# Nanobody substitutions against a Pseudomonas DUF2188 protein

The binder covers a mixed surface on a DUF2188 domain-containing protein from Pseudomonas: a helical face with both hydrophobic and acidic side chains, a strand with exposed backbone, and the neighboring loops.

Target sequence: MPHFRVHYRKDGEPRQLDLGHPQATLAPHEAALAVLEHLRADAENSLALPPADAPAEAILRQAEVHGLTDIRVEELAS

Starting nanobody (VHH) sequence: EVQLVESGGGLVQPGRSLTLSCAASGSTIRYYPMGWYRQAPGKQRELVAAISDGSTNYADSVKGRFTISRDNAKNSIYLQMNSLRPEDTALYYCARWSYSLSRYGYWGQGTQVTVSS

Predicted complex (target, then binder):
């Protein structure tokens, strides 16, 4: 299974998240969803997940509302 | 909470077709890997088909016979099963990826497919 490191900023602070994904690539909006899910698991469920039909740019805008910026995806060697 | 509900299973004769449906609620399936798994009695649960952003993957035993598809507007996935064989008899589960767990983390209760004369 391919592995990725998502680099991002949370309220300006550098962070990273390592995750597995069943596809050879991880798109920026998929990375944003992964970070939002990770942060929601650590919080009182205050973070809203995107609606069912949200387009990719809406997902990225919602991530920005929650303080996520500079999302970059790095593929990791297995 | 994400909920997945499978339907469309039944008893069919070998060589016939079935279409399974999985309706998701509580969250979108768009941009999430989705899959169909199956488990026969006494066997481990196995991947049958997976779909992610226009890419599909199938178990070797079902290639050319089964087709997974996704309808984002209905928040649903489907499994078209053609040329069914007795060895396809199993409980079929729908699953959605969990990015936080790096695995399929949401599962339905399953729909039974029985292929018998």
């Amino acid at each position: 299974m391919p592995h990725f490191r998502v680099h991002y900023r949370k309220d300006g602070e550098p962070r990273q998240l390592d995750l597995g994904h069943p596809q050879a690539t991880l798109a920026p909006h998929e990375a944003a969803l992964a970070v939002l899910e990770h942060l929601r698991a650590d919080a009182e469920n205050s973070l809203a997940l995107p609606p069912a039909d949200a387009p990719a740019e809406a997902i990225l805008r919602q991530a920005e509302v929650h303080g996520l910026t500079d999302i970059r995806v790095e593929e990791l060697a297995s | 909470e994400v909920q997945l509900v499978e339907s469309g299973g039944g008893l069919v004769q070998p060589g016939r077709s079935l279409t399974l449906s999985c309706a998701a609620s509580g969250s979108t399936i768009r941009y999430y890997p989705m899959g169909w798994y199956r488990q026969a009695p006494g066997k481990q649960r196995e991947l049958v088909a997976a779909i992610s952003d226009g890419s599909t993957n199938y178990a070797d035993s079902v290639k050319g016979r089964f087709t997974i598809s996704r309808d984002n507007a209905k928040n649903s996935i489907y499994l078209q099963m053609n040329s069914l064989r007795p060895e396809d008899t199993a409980l079929y589960y729908c699953a959605r990826w969990s990015y936080s767990l790096s695995r399929y983390g949401y599962w339905g209760q399953g729909t039974q497919v029985t292929v018998s004369s």

All structures and outcomes here are model predictions, not experimental results. Residues are numbered sequentially along each chain rather than by an antibody scheme, and belong to the binder unless marked as the target's.

In the starting design, Y31 and Y32 of CDR1 lie against target L33, while P33 and W97 of CDR3 rest on target H21 and P22. Target E37 forms a salt bridge with R96 and a hydrogen bond with Y32. In CDR2, S52 meets target Q23.

1. If we introduce S98N, S100V and S102G into CDR3, we see much tighter predicted binding than for the starting design. S100 lies against target E37, whereas V100 settles on target L17, a suitable partner for a nonpolar side chain. G102 gives up the serine's hydrogen bond to the backbone of target G20, but W97 gains one there. N98 has no lasting contact, where serine grazes target E37. Better packing along the strand may explain the gain, though no substitution is isolated. All three are carried forward.

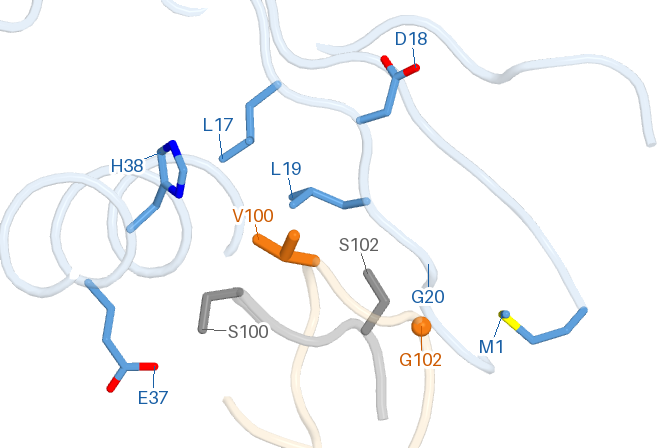
S100V and S102G near target L17, G20 and E37, with old side chains in gray, new ones in orange and target residues in blue. Throughout, dashed lines are the polar contacts of just the one model drawn; the text goes by what most predictions agree on, which may be fewer bonds.

2. S27Y and S52A, when placed in the best design so far, shift predicted binding favorably. S27 offers only a hydrogen bond to target E37. The tyrosine spreads across target L33, E37, R40 and L49, and hydrogen-bonds to the helix backbone at target L33 and E37. A52 stays against target Q23 but loses the serine's hydrogen bond. The broad aromatic contact is a plausible source of the gain, although the alanine may contribute. Both are carried forward.

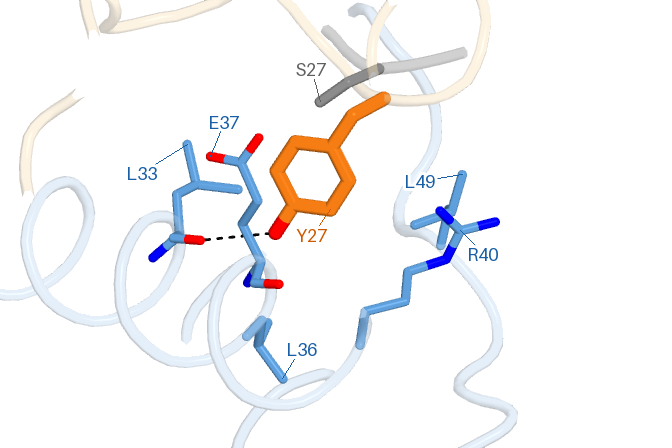
S27Y beside target L33, E37, R40 and L49.

3. With Y32H and D53T, the computed affinity for the target falls sharply. H32 keeps the tyrosine's packing on target L33 and its bond to target E37, but not its bond to the target L33 backbone. T53 hydrogen-bonds to target Q23 and E30, where the aspartate has no stable partner. Y27 meanwhile loses its hold on target L33, suggesting that the new CDR2 bonds cannot pay for a disturbed CDR1. Neither substitution is kept.

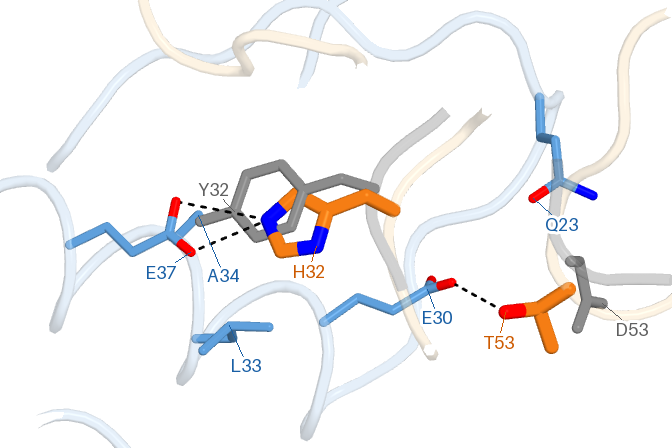
Y32H and D53T with target Q23, E30, L33 and E37.

4. Predicted affinity following V100Y, G102D and Y106N turns out much lower. Position 100 leaves target L17 for target H38, A41 and D42. D102 adds packing on the strand and a bond to the target G20 backbone, and N106 loses a faint contact with target E37. Y27 also loses its bonds to the helix backbone, so the new CDR3 contacts appear to cost more useful ones. The candidate is dropped.

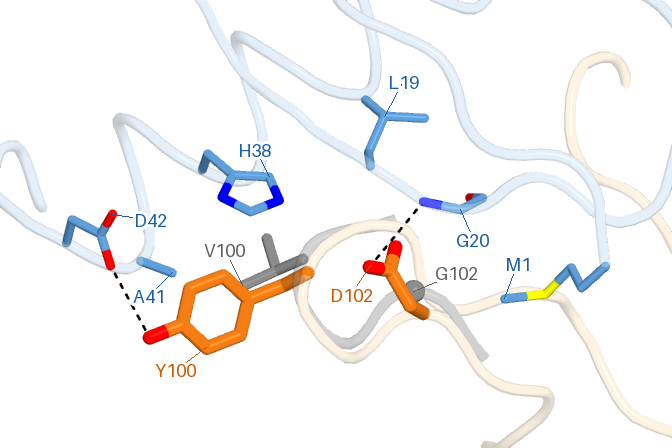
V100Y and G102D near target G20, H38, A41 and D42, with the old binder laid onto the new pose.

5. Swap in Y27F and R96G and the nanobody ends up a far weaker predicted binder, with no dependable bound structure. Phenylalanine lacks the hydroxyl that Y27 can offer the helix backbone, and glycine removes the salt bridge to target E37. Either loss could be responsible, and Y27 and R96 both stay.

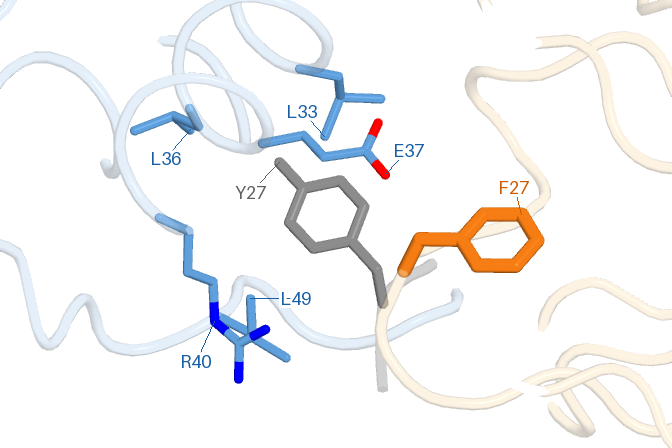
Y27F laid onto the earlier design's pose, beside target L33, E37, R40 and L49.

6. If we introduce A52S and V100S, we see looser binding in the model. S52 recovers its hydrogen bond to target Q23, but S100 only skims target L17, D18 and L19 in place of the valine's packing. Binder D53 also comes close to the like-charged target E30. Lost hydrophobic contact and charge repulsion may together outweigh the restored bond, and neither reversion is kept.

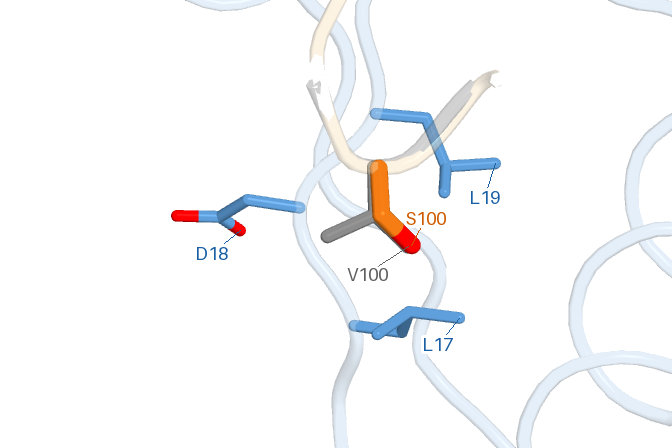
V100S beside target L17, D18 and L19.

7. Y27S, V100S and G102S, placed in the best design so far, shift modelled binding very unfavorably. S27 retains just a trace of contact with target L49, and S100 leaves target L17. S102 regains its bond to the target G20 backbone, which seems poor compensation for reduced packing on both helix and strand. The serines are not carried forward.

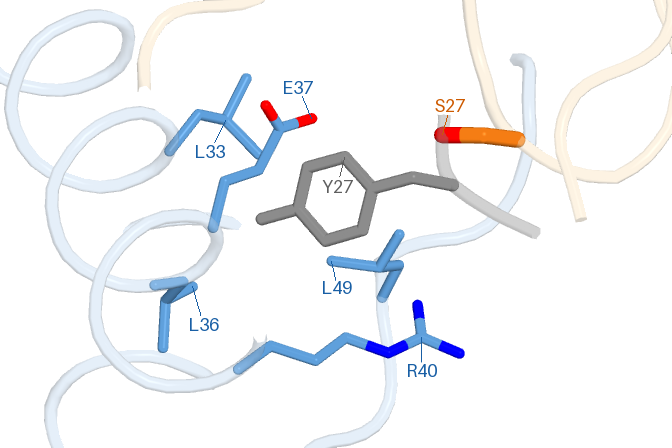
Y27S with target L33, E37, R40 and L49.

8. With Y32N, D53Q and V100L, expected affinity falls steeply, and the model cannot place the binder reliably. Asparagine is probably too short to span target L33 and E37 as Y32 does. Leucine preserves the nonpolar character facing target L17, and binder D53 has no stable contact to lose, but neither substitution can be cleared of blame. All three are discarded.

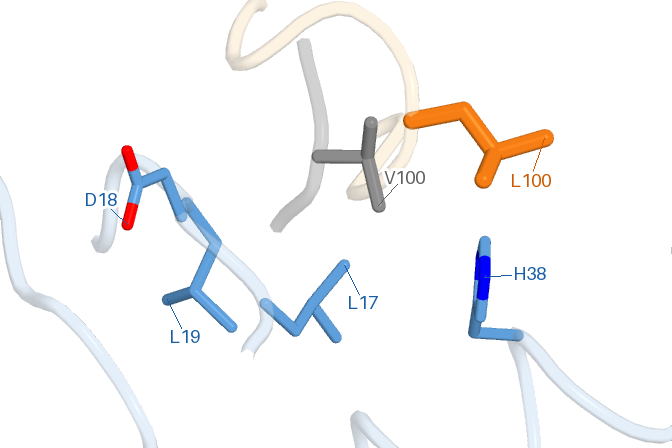
V100L near target L17, D18, L19 and H38.

9. Computed affinity following Y27S, V100S and G102R turns out far lower. The serines remove the side chains that cover the target helix and target L17, and the pose is too uncertain to assign contacts to the arginine. Candidate 7 shares both serines and also fares badly, so the arginine need not be the cause. The best design so far stands.

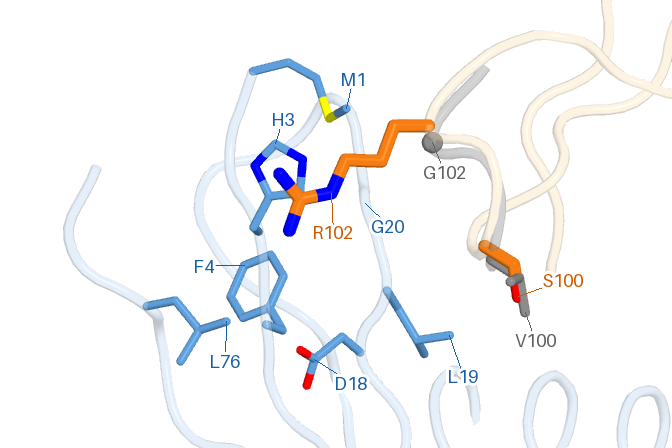
G102R and V100S laid onto the earlier design's pose, near target M1, H3, D18 and G20.

10. Swap in T28Y, Y31F and D53L and the binder is predicted to end up much weaker, without a settled pose. T28 fits against target L33 and bonds to the target A52 backbone, in a space that a tyrosine may overfill. F31 retains the ring that Y31 sets against target H29, E30, L33 and I59, but lacks its hydroxyl. These effects cannot be separated from that of the leucine, and nothing is kept.

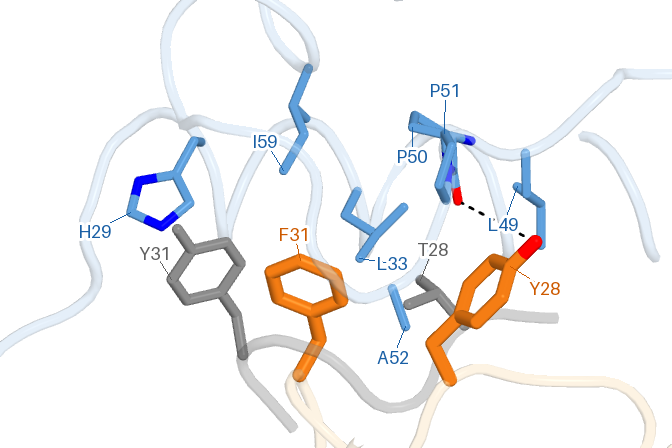
Y31F and T28Y among target H29, L33, A52 and I59.

11. If we introduce R30F and Y99L, we see much looser predicted binding. R30 hydrogen-bonds to the backbone of target D53 and A54, which a phenyl side chain cannot do, and F30 merely brushes target A52. L99 keeps the backbone pairing with target G20 and the packing on target L19 and H21, but falls short of target L26 and A34. Y27 loses helix contacts too. Both hydrogen bonding and reach may matter here, and the pair is dropped.

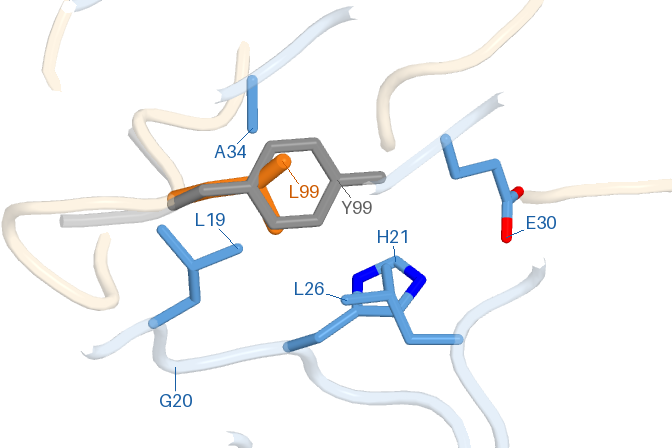
Y99L with target L19, H21, L26 and A34.

12. Y27S, Y32F and A52S, when placed in the best design so far, shift computed binding unfavorably. S27 only grazes target E37 and L49. F32 still rests on target L33 but loses the tyrosine's hydrogen bonds, while S52 regains its bond to target Q23. The loss is milder than in the earlier Y27S candidates, perhaps because V100 remains, though other substitutions differ as well. The candidate is set aside.

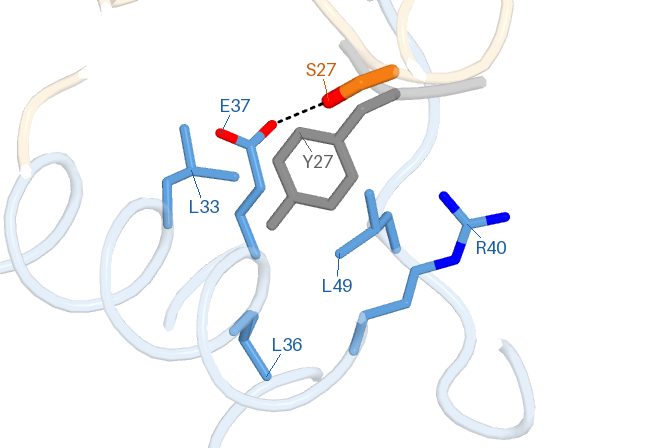
Y27S near target L33, L36, E37 and L49.

13. With T28F and Y106R, modelled affinity falls a long way, and no trustworthy pose emerges. As in candidate 10, a ring replaces the compact threonine between target L33 and A52, which suggests crowding. Y106 has only a slight contact with target E37, but an arginine there could alter CDR3 itself. Neither is retained.

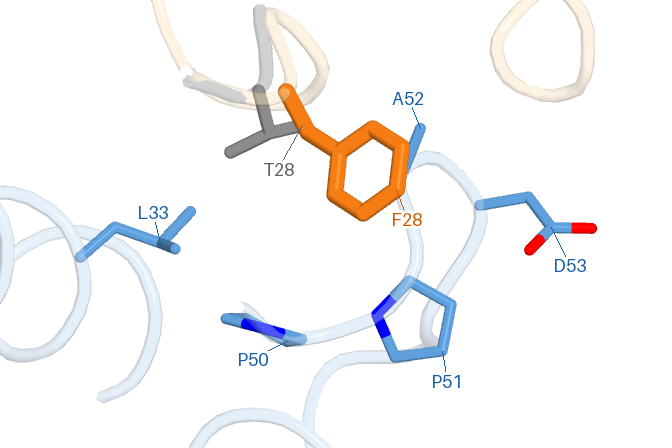
T28F laid onto the earlier design's pose, near target L33, P50, P51 and A52.

14. Predicted affinity following Y32L, P33M and Y99S turns out much lower, with the binder's placement unresolved. The candidate removes the tyrosine that bonds to target L33 and E37, the proline against target H21 and P22, and the ring that reaches target L26 and A34. Losing proline may also loosen CDR1. Any of these could account for the result, and all are left behind.

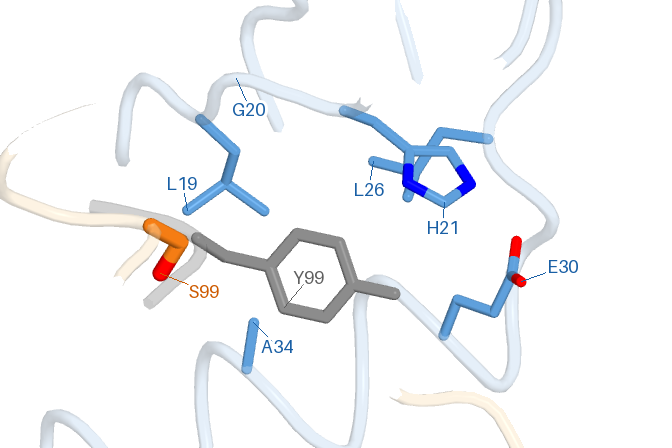
Y99S laid onto the earlier design's pose, with target L19, H21, L26 and A34.

15. Swap in Y27S, G102R and G105D and the model gives a far weaker binder. S27 holds only a hydrogen bond to target E37 in place of the tyrosine's broad contact. R102 reaches further than glycine, lying against target M1, H3 and G20 and bonding to target H3, while position 105 remains without a lasting contact. The arginine's new contacts apparently cannot offset the losses around CDR1, even with V100 present. The candidate is dropped.

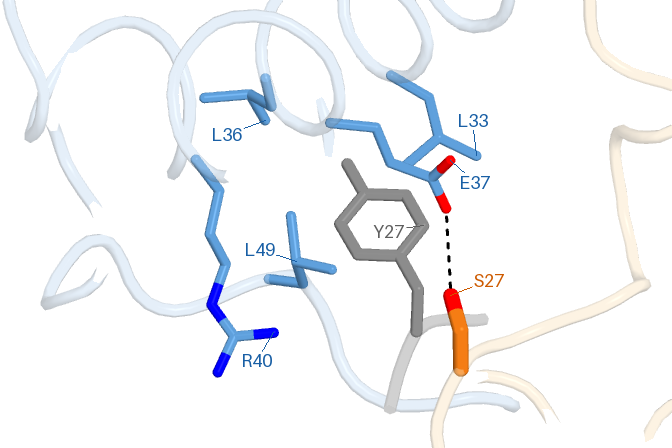
Y27S beside target L33, E37, R40 and L49.

16. If we introduce Y32W, P33A and Y99R, we see far looser computed binding and no reliable arrangement of the complex. Tryptophan is bulkier than Y32 and has no hydroxyl to offer target E37. Alanine presents less surface to target H21 and P22, and arginine brings a charge to a position that faces the nonpolar target L19, L26 and A34. These are possible mismatches only, and none of the substitutions is kept.

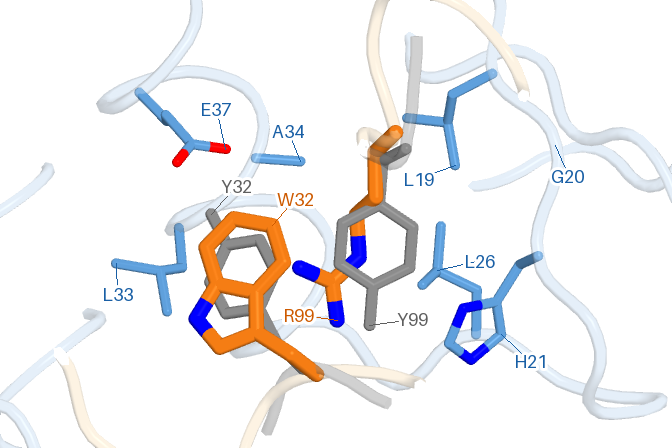
Y99R and Y32W near target L19, L26, L33, A34 and E37.

17. R30L, P33Y and W97T, placed in the best design so far, shift predicted binding sharply for the worse and leave the pose in doubt. Leucine cannot reproduce the arginine's side-chain hydrogen bonding near target D53 and A54. Threonine is unlikely to cover target M1, G20, H21 and P22 as W97 does, and a tyrosine at 33 may crowd the same patch. The existing residues stay.

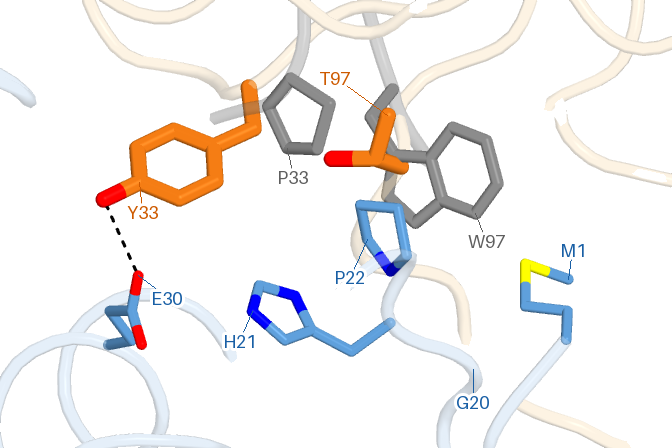
W97T and P33Y with target M1, G20, H21 and P22.

18. With Y31A, A52T and G102L, expected affinity falls greatly, and the new contacts cannot be read with confidence. Alanine removes the ring that lies on target H29, E30, L33 and I59. Threonine adds bulk beside target Q23, as does leucine beside target M1 and G20. Lost packing, crowding or both may be at work, and the candidate is discarded.

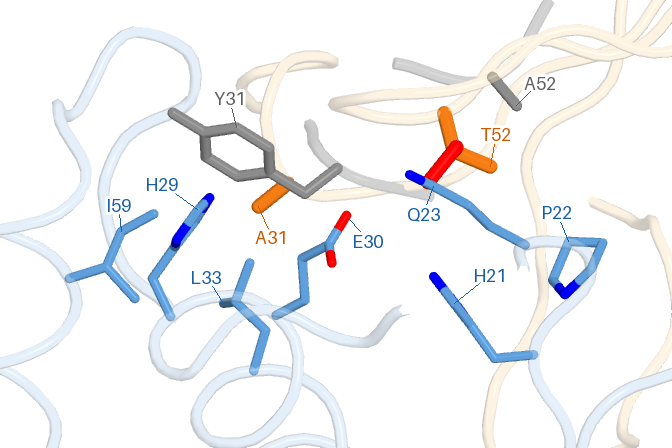
Y31A and A52T near target Q23, H29, E30, L33 and I59.

The best design overall is candidate 2, which carries S27Y, S52A, S98N, S100V and S102G. Its interface is modelled with confidence, and it is predicted to bind far better than the starting design.

Final sequence: EVQLVESGGGLVQPGRSLTLSCAASGYTIRYYPMGWYRQAPGKQRELVAAIADGSTNYADSVKGRFTISRDNAKNSIYLQMNSLRPEDTALYYCARWNYVLGRYGYWGQGTQVTVSS

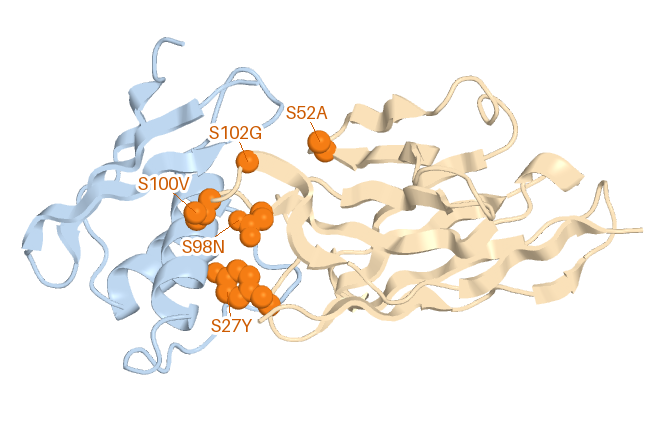
The whole final complex, with the target in pale blue, the binder in pale orange and the side chains that differ from the start as orange spheres.

The predictions favor aromatic side chains across the target helix, supported by hydrogen bonds to the target's backbone. Tyrosines at 27, 31 and 32 surround target L33, and Y32 and R96 give target E37 polar partners. A compact threonine at 28 and an arginine at 30 hold the backbone from target A52 to A54. On the strand side, the favored arrangement has P33 and W97 on target H21 and P22, Y99 reaching target L26 and A34, and a nonpolar valine at 100 on target L17, with small residues at 52 and 102.

Because every candidate combines substitutions, these preferences are inferences for any single position. The predictions argue against shrinking the interface aromatics, stripping their hydroxyls, putting a ring at 28 or removing the arginines at 30 and 96. They also disfavor new contacts from 53 or 102 that come at the expense of CDR1's fit on the target helix.